Biochemist: The target is GDP-mannose 4,6-dehydratase, an enzyme of GDP-fucose synthesis. Its sequence, which may cover just one domain, is: MFSCNGILFNHESPRRGETFVTRKITRSVAKISLGQQEFLELGNLNSKRDWGHAKEYVEAMWLILQQDEPDDFVIATGKFYSVRQFVEYAFDEIGKKIVWEGEGVNEIGKESDTGIVRVKVNPKYYRPTEVEELIGDASKAKKKLGWEPKISLEELVKEMVASDLKLMRGNPMA

The starting design is a 70-residue minibinder: RERILRRLDDALMQARNEAQEEDAVFIVPVYPGKDEDGRPIATVDVRARRVDGEEVEVTITLSRYGDDDQ

Predicted structure:
Amino acid sequence: MFSCNGILFNHESPRRGETFVTRKITRSVAKISLGQQEFLELGNLNSKRDWGHAKEYVEAMWLILQQDEPDDFVIATGKFYSVRQFVEYAFDEIGKKIVWEGEGVNEIGKESDTGIVRVKVNPKYYRPTEVEELIGDASKAKKKLGWEPKISLEELVKEMVASDLKLMRGNPMA
Amino acid sequence: RERILRRLDDALMQARNEAQEEDAVFIVPVYPGKDEDGRPIATVDVRARRVDGEEVEVTITLSRYGDDDQ
Repeated sequence: MFSCNGILFNHESPRRGETFVTRKITRSVAKISLGQQEFLELGNLNSKRDWGHAKEYVEAMWLILQQDEPDDFVIATGKFYSVRQFVEYAFDEIGKKIVWEGEGVNEIGKESDTGIVRVKVNPKYYRPTEVEELIGDASKAKKKLGWEPKISLEELVKEMVASDLKLMRGNPMA
Repeated sequence: RERILRRLDDALMQARNEAQEEDAVFIVPVYPGKDEDGRPIATVDVRARRVDGEEVEVTITLSRYGDDDQ
């Protein structure tokens, strides 16, 4: 018996669970665009993650299945972005630029054109054991598997928002 | 190939939902092999592990590659 391990950093798609920060953001942005929600509450806007598209990470797993010797592979994009940047990309899909004011629990995000508050910090969404920064080095996967992610975070976020817009138009309670 | 990719995606999605962890690094053990007929088989376990804390695991096993795995 022989094994390989995929060590997968955060991977996201329209199928991500609703309570996870990525889907929480993209669902909320979609609802705000449709007038179903006024603002989004988040925890730590400063935390940074290495987010990739789940389908590319699945492709990496397929390549790992083809190996004939034991080895472990980190699967990651090698770049990290803050939750704040994720939010900015998400609102950009609905045509809104977010500008930030204040700090810590008093930080807010507002639409630059209208001044309407769309993002608020709520400490109840802080996680006690939250890692501030999470980034992976997938150089071995590139070298040995020929695997390289091609979907940017911006493209991923736009896909997720577009998907949630379609979902919310059809079923507002989703 | 496509069906295997779909099953992997389903397994990863299920594992992340069951783990309910936002900051998980998933460890996915893979055990390539062949059945009695020489067909490729694999077992893929999907686990989530926090980088800075307590490990949370959800294991889902895929026993075959192809569409005919029953």

What does the site look like?

Structural biologist: It takes in a target strand from S3 to L8, a helix bearing V58, M61, W62 and L65, and loops carrying several arginines. All the structures and binding effects here are computed rather than measured, so they may be mistaken.

Biochemist: The first mutant is R16S, in the binder's helix. How does it fare?

Structural biologist: It gives a predicted gain and becomes the running best. The starting design cannot be placed reliably on the target, so there are no old contacts to compare. Binder S16 hydrogen-bonds to target H11 and R16 and rests against H11. A small hydroxyl group plausibly fits where a long, positive side chain would crowd the site and repel the target's arginine.

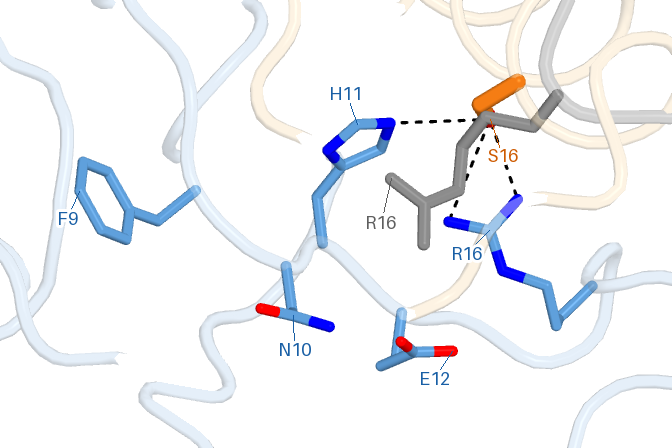
Binder mutation R16S, with the old side chain gray, the new one orange and target residues, including H11 and R16, blue. These views use one predicted model apiece and draw its polar contacts as dashes; the text goes by what most predictions agree on, which may be fewer bonds.

Biochemist: What about R64M, in a loop near the binder's C terminus?

Structural biologist: Predicted affinity is about the same, so the mutation is not kept. The arginine hydrogen-bonds to the backbone of target L65, whereas methionine only grazes target Q66. Binder I27 and V28 gain packing against target I7 and G6, which may offset the missing bond.

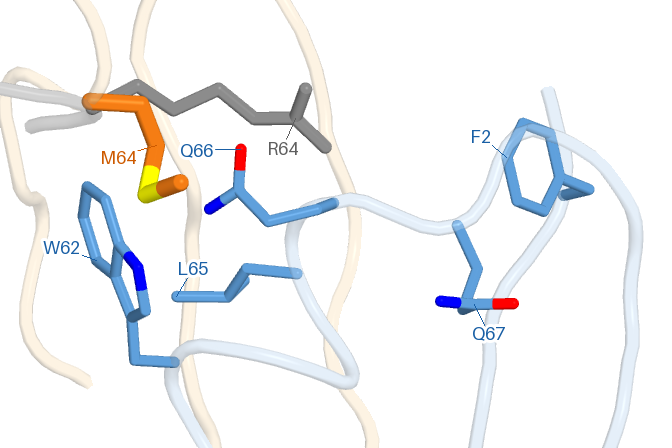
Binder mutation R64M near target L65, Q66 and Q67.

Biochemist: And R64Y, at the same position?

Structural biologist: Again there is little predicted change, and the running best stands. Tyrosine gives up the same hydrogen bond and just brushes target L65. Both replacements suggest that this bond contributes little here.

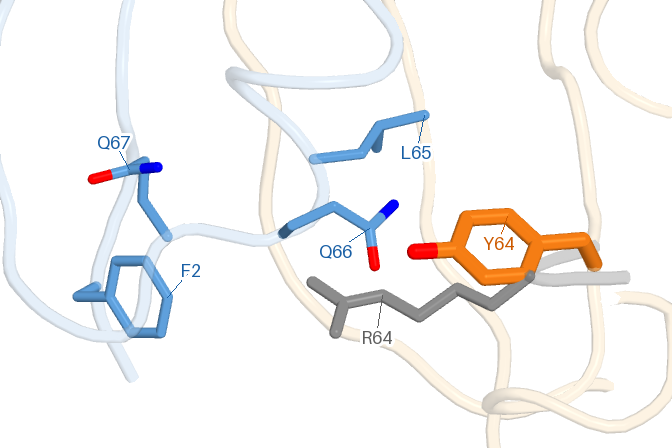
Binder mutation R64Y near target F2, L65 and Q66.

Biochemist: What does F26T do in the binder's first strand?

Structural biologist: It brings a large predicted gain and is carried forward. Both residues pair with the backbone of target L8, but threonine lacks phenylalanine's packing against target H11. Binder V25, I27 and V28 now settle against target L8, I7 and G6 respectively, while some contacts disappear, including binder R50's hydrogen bond to target T129. Threonine favors strands, and removing the bulky ring may let the two strands fit together more closely.

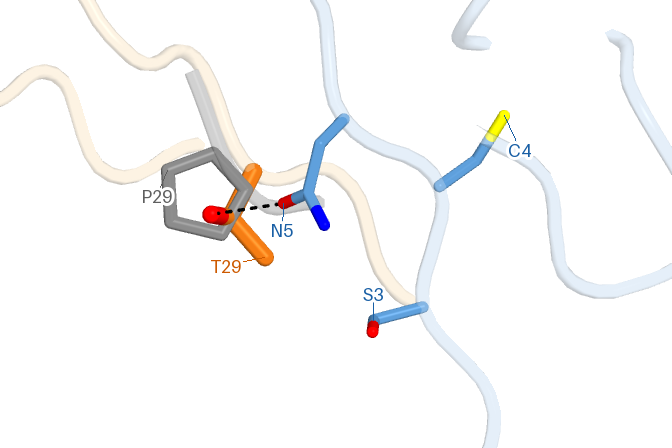
Binder mutation P29T beside target S3, C4 and N5.

Biochemist: That P29T belongs to a mutant that precedes F26T. With only R16S in the running best, what happens when P29T in the first strand is paired with Q20P in the loop after the helix?

Structural biologist: Predicted affinity hardly moves, and neither is kept, which is why F26T builds on R16S alone. Binder Q20 only skims target F20, and proline makes no lasting contact. Binder P29 lightly touches target C4 and N5, whereas threonine packs against N5 and hydrogen-bonds to it. Binder S16 adds a backbone bond to target R16, but binder L8 and R50 lose contacts with target V58 and T129, so the changes may cancel. F26T therefore supplies the running best from here.

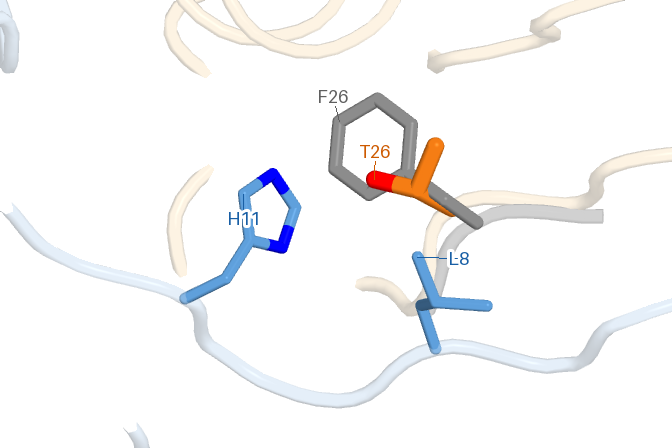
Binder mutation F26T beside target L8 and H11.

Biochemist: How about D10Y in the helix together with V25R, just before the first strand?

Structural biologist: The pair is predicted to diminish binding and is dropped. Binder D10 forms a salt bridge with target R15, which tyrosine merely grazes. Binder V25 nestles against target I7, L8 and F9, while arginine finds no stable partner. The binder shifts, and its E22 loses contacts as its R50 engages target T19 and F20. Losing either the charge pair or the hydrophobic packing could be responsible.

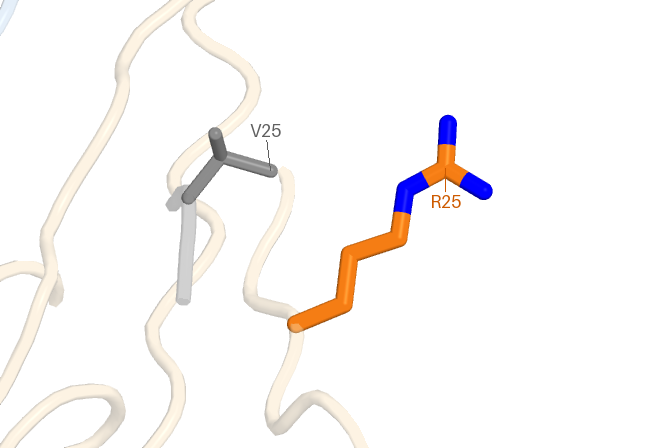
Binder mutation V25R, with the old binder overlaid on the new pose.

Biochemist: What happens with E22D, in the loop after the helix?

Structural biologist: Predicted affinity is lower, so glutamate stays. Binder E22 lies against target F20, V21 and R127, hydrogen-bonds to the V21 backbone, and bonds through its own backbone to target N10. Aspartate holds none of these. The pose moves, and binder D23 loses its salt bridges to target R49 and R127, although binder E55 picks up R49. Since the charge is unchanged, shorter reach may be the difficulty in this version of the loop.

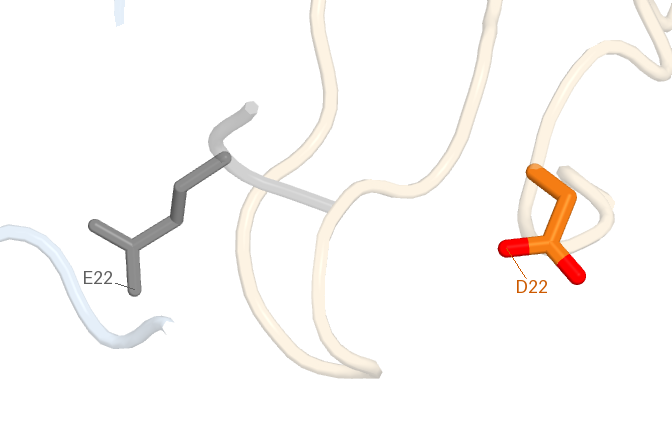
Binder mutation E22D, with the old binder superimposed on the new pose.

Biochemist: And L12E, in the helix?

Structural biologist: That is a large predicted loss, and leucine is retained. Binder L12 sits against target L8, H11 and M61, but with glutamate the binder has no dependable placement at all. The likely cause is the cost of burying a charge in a mostly hydrophobic patch.

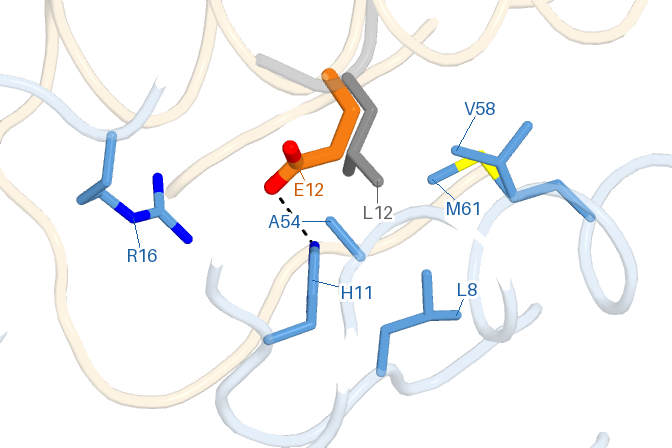
Binder mutation L12E among target residues including L8, H11 and M61.

Biochemist: Back in the loop, what does E22N do?

Structural biologist: It is predicted to diminish binding, leaving the running best unchanged. Asparagine does not sustain glutamate's contacts with target N10, F20, V21 and R127, and binder Y65 also comes away from target L65. Being shorter and uncharged, it probably anchors the loop less well.

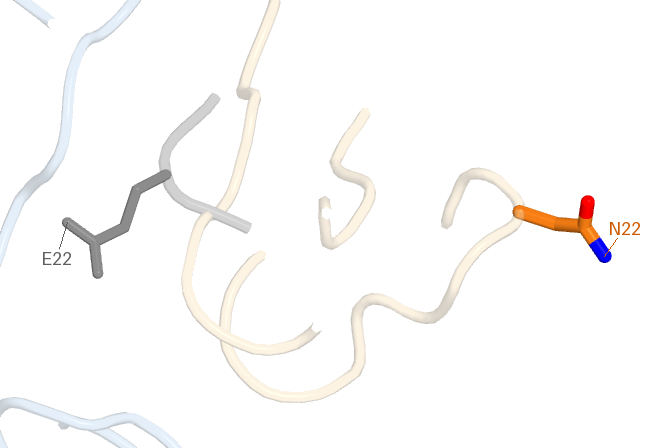
Binder mutation E22N, with the old binder laid over the new pose.

Biochemist: What about I27V, in the first strand?

Structural biologist: Predicted binding is essentially unchanged, so isoleucine stays. It packs against target I7, whereas the smaller valine only brushes target G6. That side-chain packing seems dispensable, perhaps because valine suits a strand equally well.

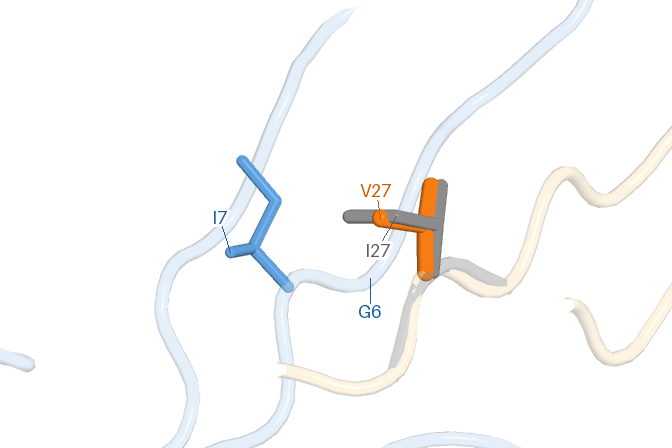
Binder mutation I27V beside target G6 and I7.

Biochemist: How does the loop mutation E21N fare?

Structural biologist: Predicted affinity is higher, making this the new running best. The contacts don't explain it: both residues scarcely reach target F20, and binder V28 even loses its packing against target G6. Asparagine might alter the loop's preferred shape, but that is conjecture.

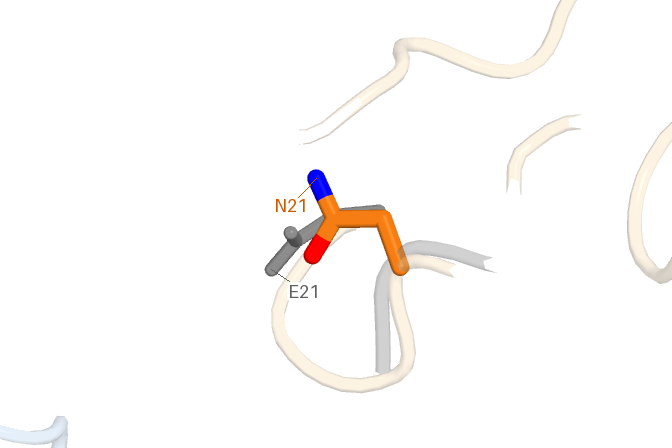
Binder mutation E21N, with no target residue near enough to be drawn.

Biochemist: What does P29T do by itself on that background?

Structural biologist: It makes no appreciable predicted difference and is left out. Threonine again replaces proline's glancing contacts with packing and a hydrogen bond to target N5, and binder R64 gains a salt bridge to target D68. Extra contacts need not mean higher predicted affinity, possibly because polar groups must give up water to form them.

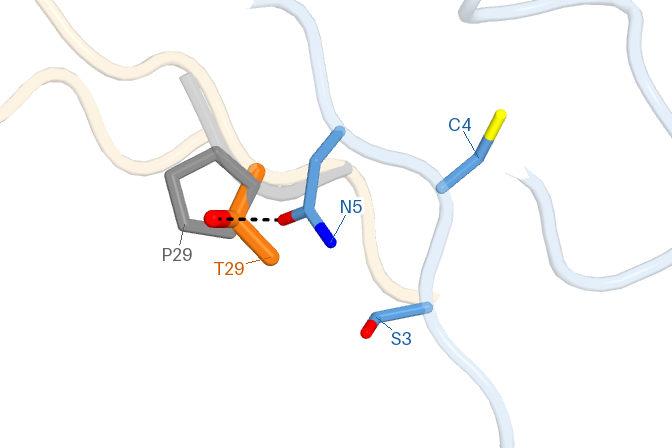
Binder mutation P29T alongside target S3, C4 and N5.

Biochemist: Suppose E22D is combined with Y31R, in the first strand?

Structural biologist: Predicted affinity stays level, and neither is adopted. This time binder D22 keeps the contacts with target N10 and F20. It loses target V21 but adds a backbone hydrogen bond to target R49 and a salt bridge to target R127. At binder position 31, either side chain rests against target S3. Binder N21 may help the loop accommodate aspartate, though this mutant doesn't isolate that effect.

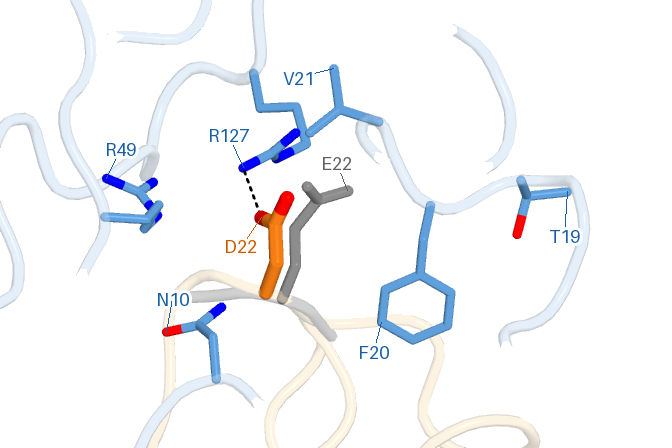
Binder mutation E22D with target residues including N10, F20, R49 and R127.

Biochemist: What about N17F in the helix with A42W in the second strand?

Structural biologist: Together they give a predicted loss and are discarded. Binder N17 hydrogen-bonds to target R16 and the backbone of target R15 and G17. Phenylalanine's ring cannot make those bonds and finds no lasting contact. Tryptophan keeps alanine's packing against target L65 and adds a bond to its backbone, but binder L8, L12 and M13 each lose some packing. Removing the asparagine's network is a plausible cause, although the bulky tryptophan could contribute.

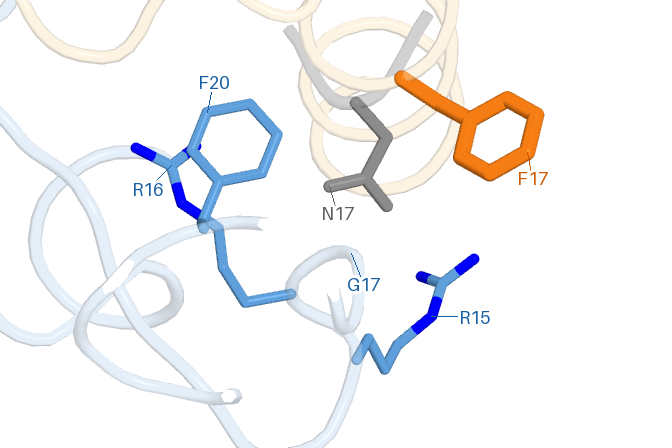
Binder mutation N17F near target R15, R16, G17 and F20.

Biochemist: And E22R, in the loop?

Structural biologist: Predicted affinity is far lower, so the running best stands. Glutamate's contacts with target N10, F20 and V21 vanish, and arginine forms no steady replacements. The binder shifts, bringing its E55 to target N10 and R49, while its L12, S16 and D23 lose contacts with target M61, H11 and R49 respectively. A positive charge is probably unwelcome near target R49 and R127.

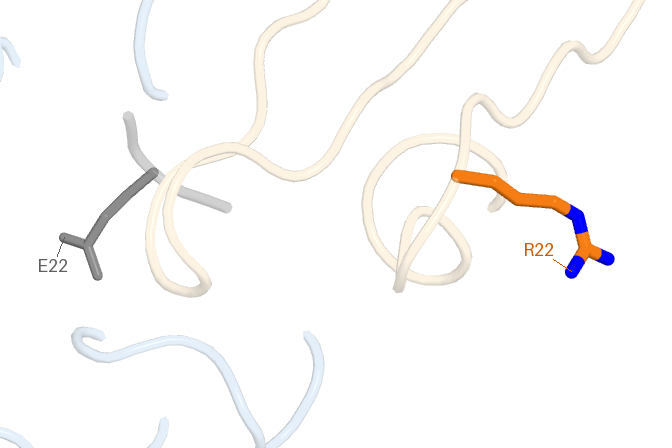
Binder mutation E22R, with the old binder overlaid on the new pose.

Biochemist: How do E22D and P29T behave together?

Structural biologist: They leave predicted binding about where it is and are not kept. Binder D22 preserves the hydrogen bonds to target N10 and V21 and the packing against target F20, while binder T29 again bonds to target N5. Aspartate is thus tolerated in both mutants containing N21, which suggests that its effect depends on its neighbors.

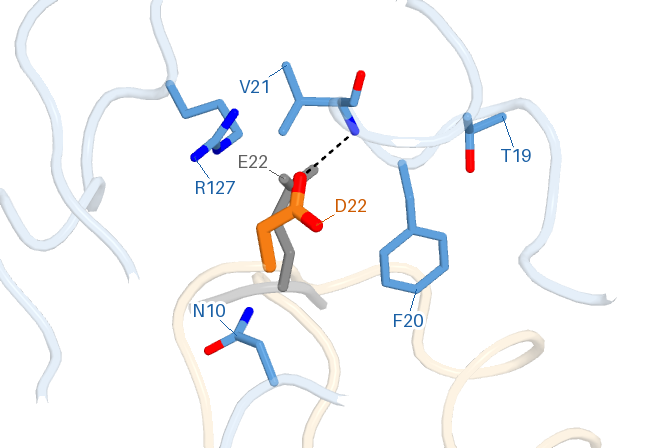
Binder mutation E22D with target residues including N10, F20, V21 and R127.

Biochemist: What about P29E in the first strand with S63P in the third?

Structural biologist: This pair is predicted to boost binding and is carried forward. Binder E29 packs against target N5, which proline only grazes. Binder P63 brushes target L65, where serine has no stable contact. Next to it, binder R64 gains hydrogen bonds to target L65 and Q66, and binder T26 now meets target H11. Proline may help position R64, or glutamate may improve the strand's fit, but neither mutation can be credited alone.

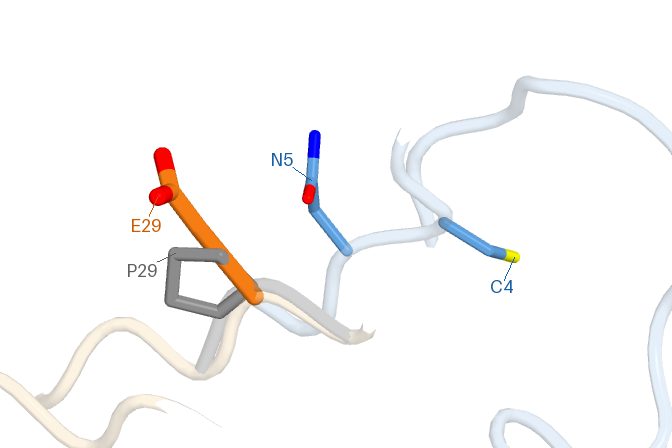
Binder mutation P29E beside target C4 and N5.

Biochemist: Which design ranks best overall?

Structural biologist: The one carrying R16S, E21N, F26T, P29E and S63P. It has a confidently modelled interface and a large predicted gain over the start: RERILRRLDDALMQASNEAQNEDAVTIVEVYPGKDEDGRPIATVDVRARRVDGEEVEVTITLPRYGDDDQ

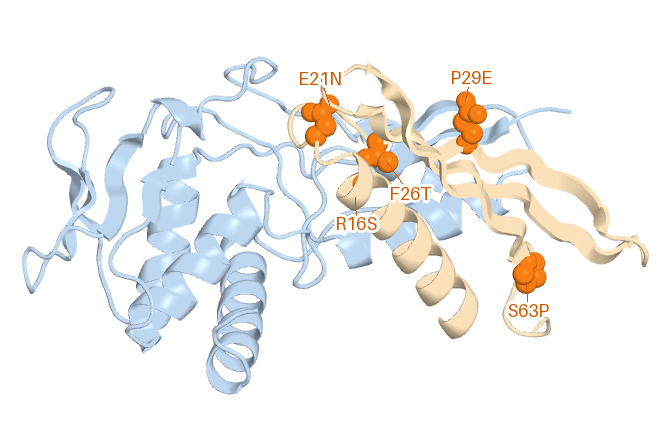
The whole final complex, with the target pale blue, the binder pale orange and side chains that differ from the start as orange spheres.

Biochemist: So what does this target want from a binder?

Structural biologist: The predictions favor a hydrophobic helix face, with binder I4, L5, L8 and L12 covering the patch around target V58, M61 and W62. They also favor a strand whose positions 26, 28 and 30 pair with the backbone of target L8, G6 and C4, with threonine preferred to phenylalanine at 26 and hydrophobic V25 just before it.

Toward the target's arginine-rich loops, they favor small polar side chains at binder positions 16 and 17 and acids at 9, 10, 22 and 23, with glutamate the most dependable choice at 22. The preferred binder also has N21 and the E29 and P63 pair, for less certain reasons, while positions 27, 31 and 64 tolerate the replacements tried.

The predictions argue against an acid at binder position 12, arginine at 16, and arginine or asparagine at 22. Less decisively, since the evidence comes from paired mutations, they discourage aromatic rings at 10 and 17, arginine at 25 and tryptophan at 42.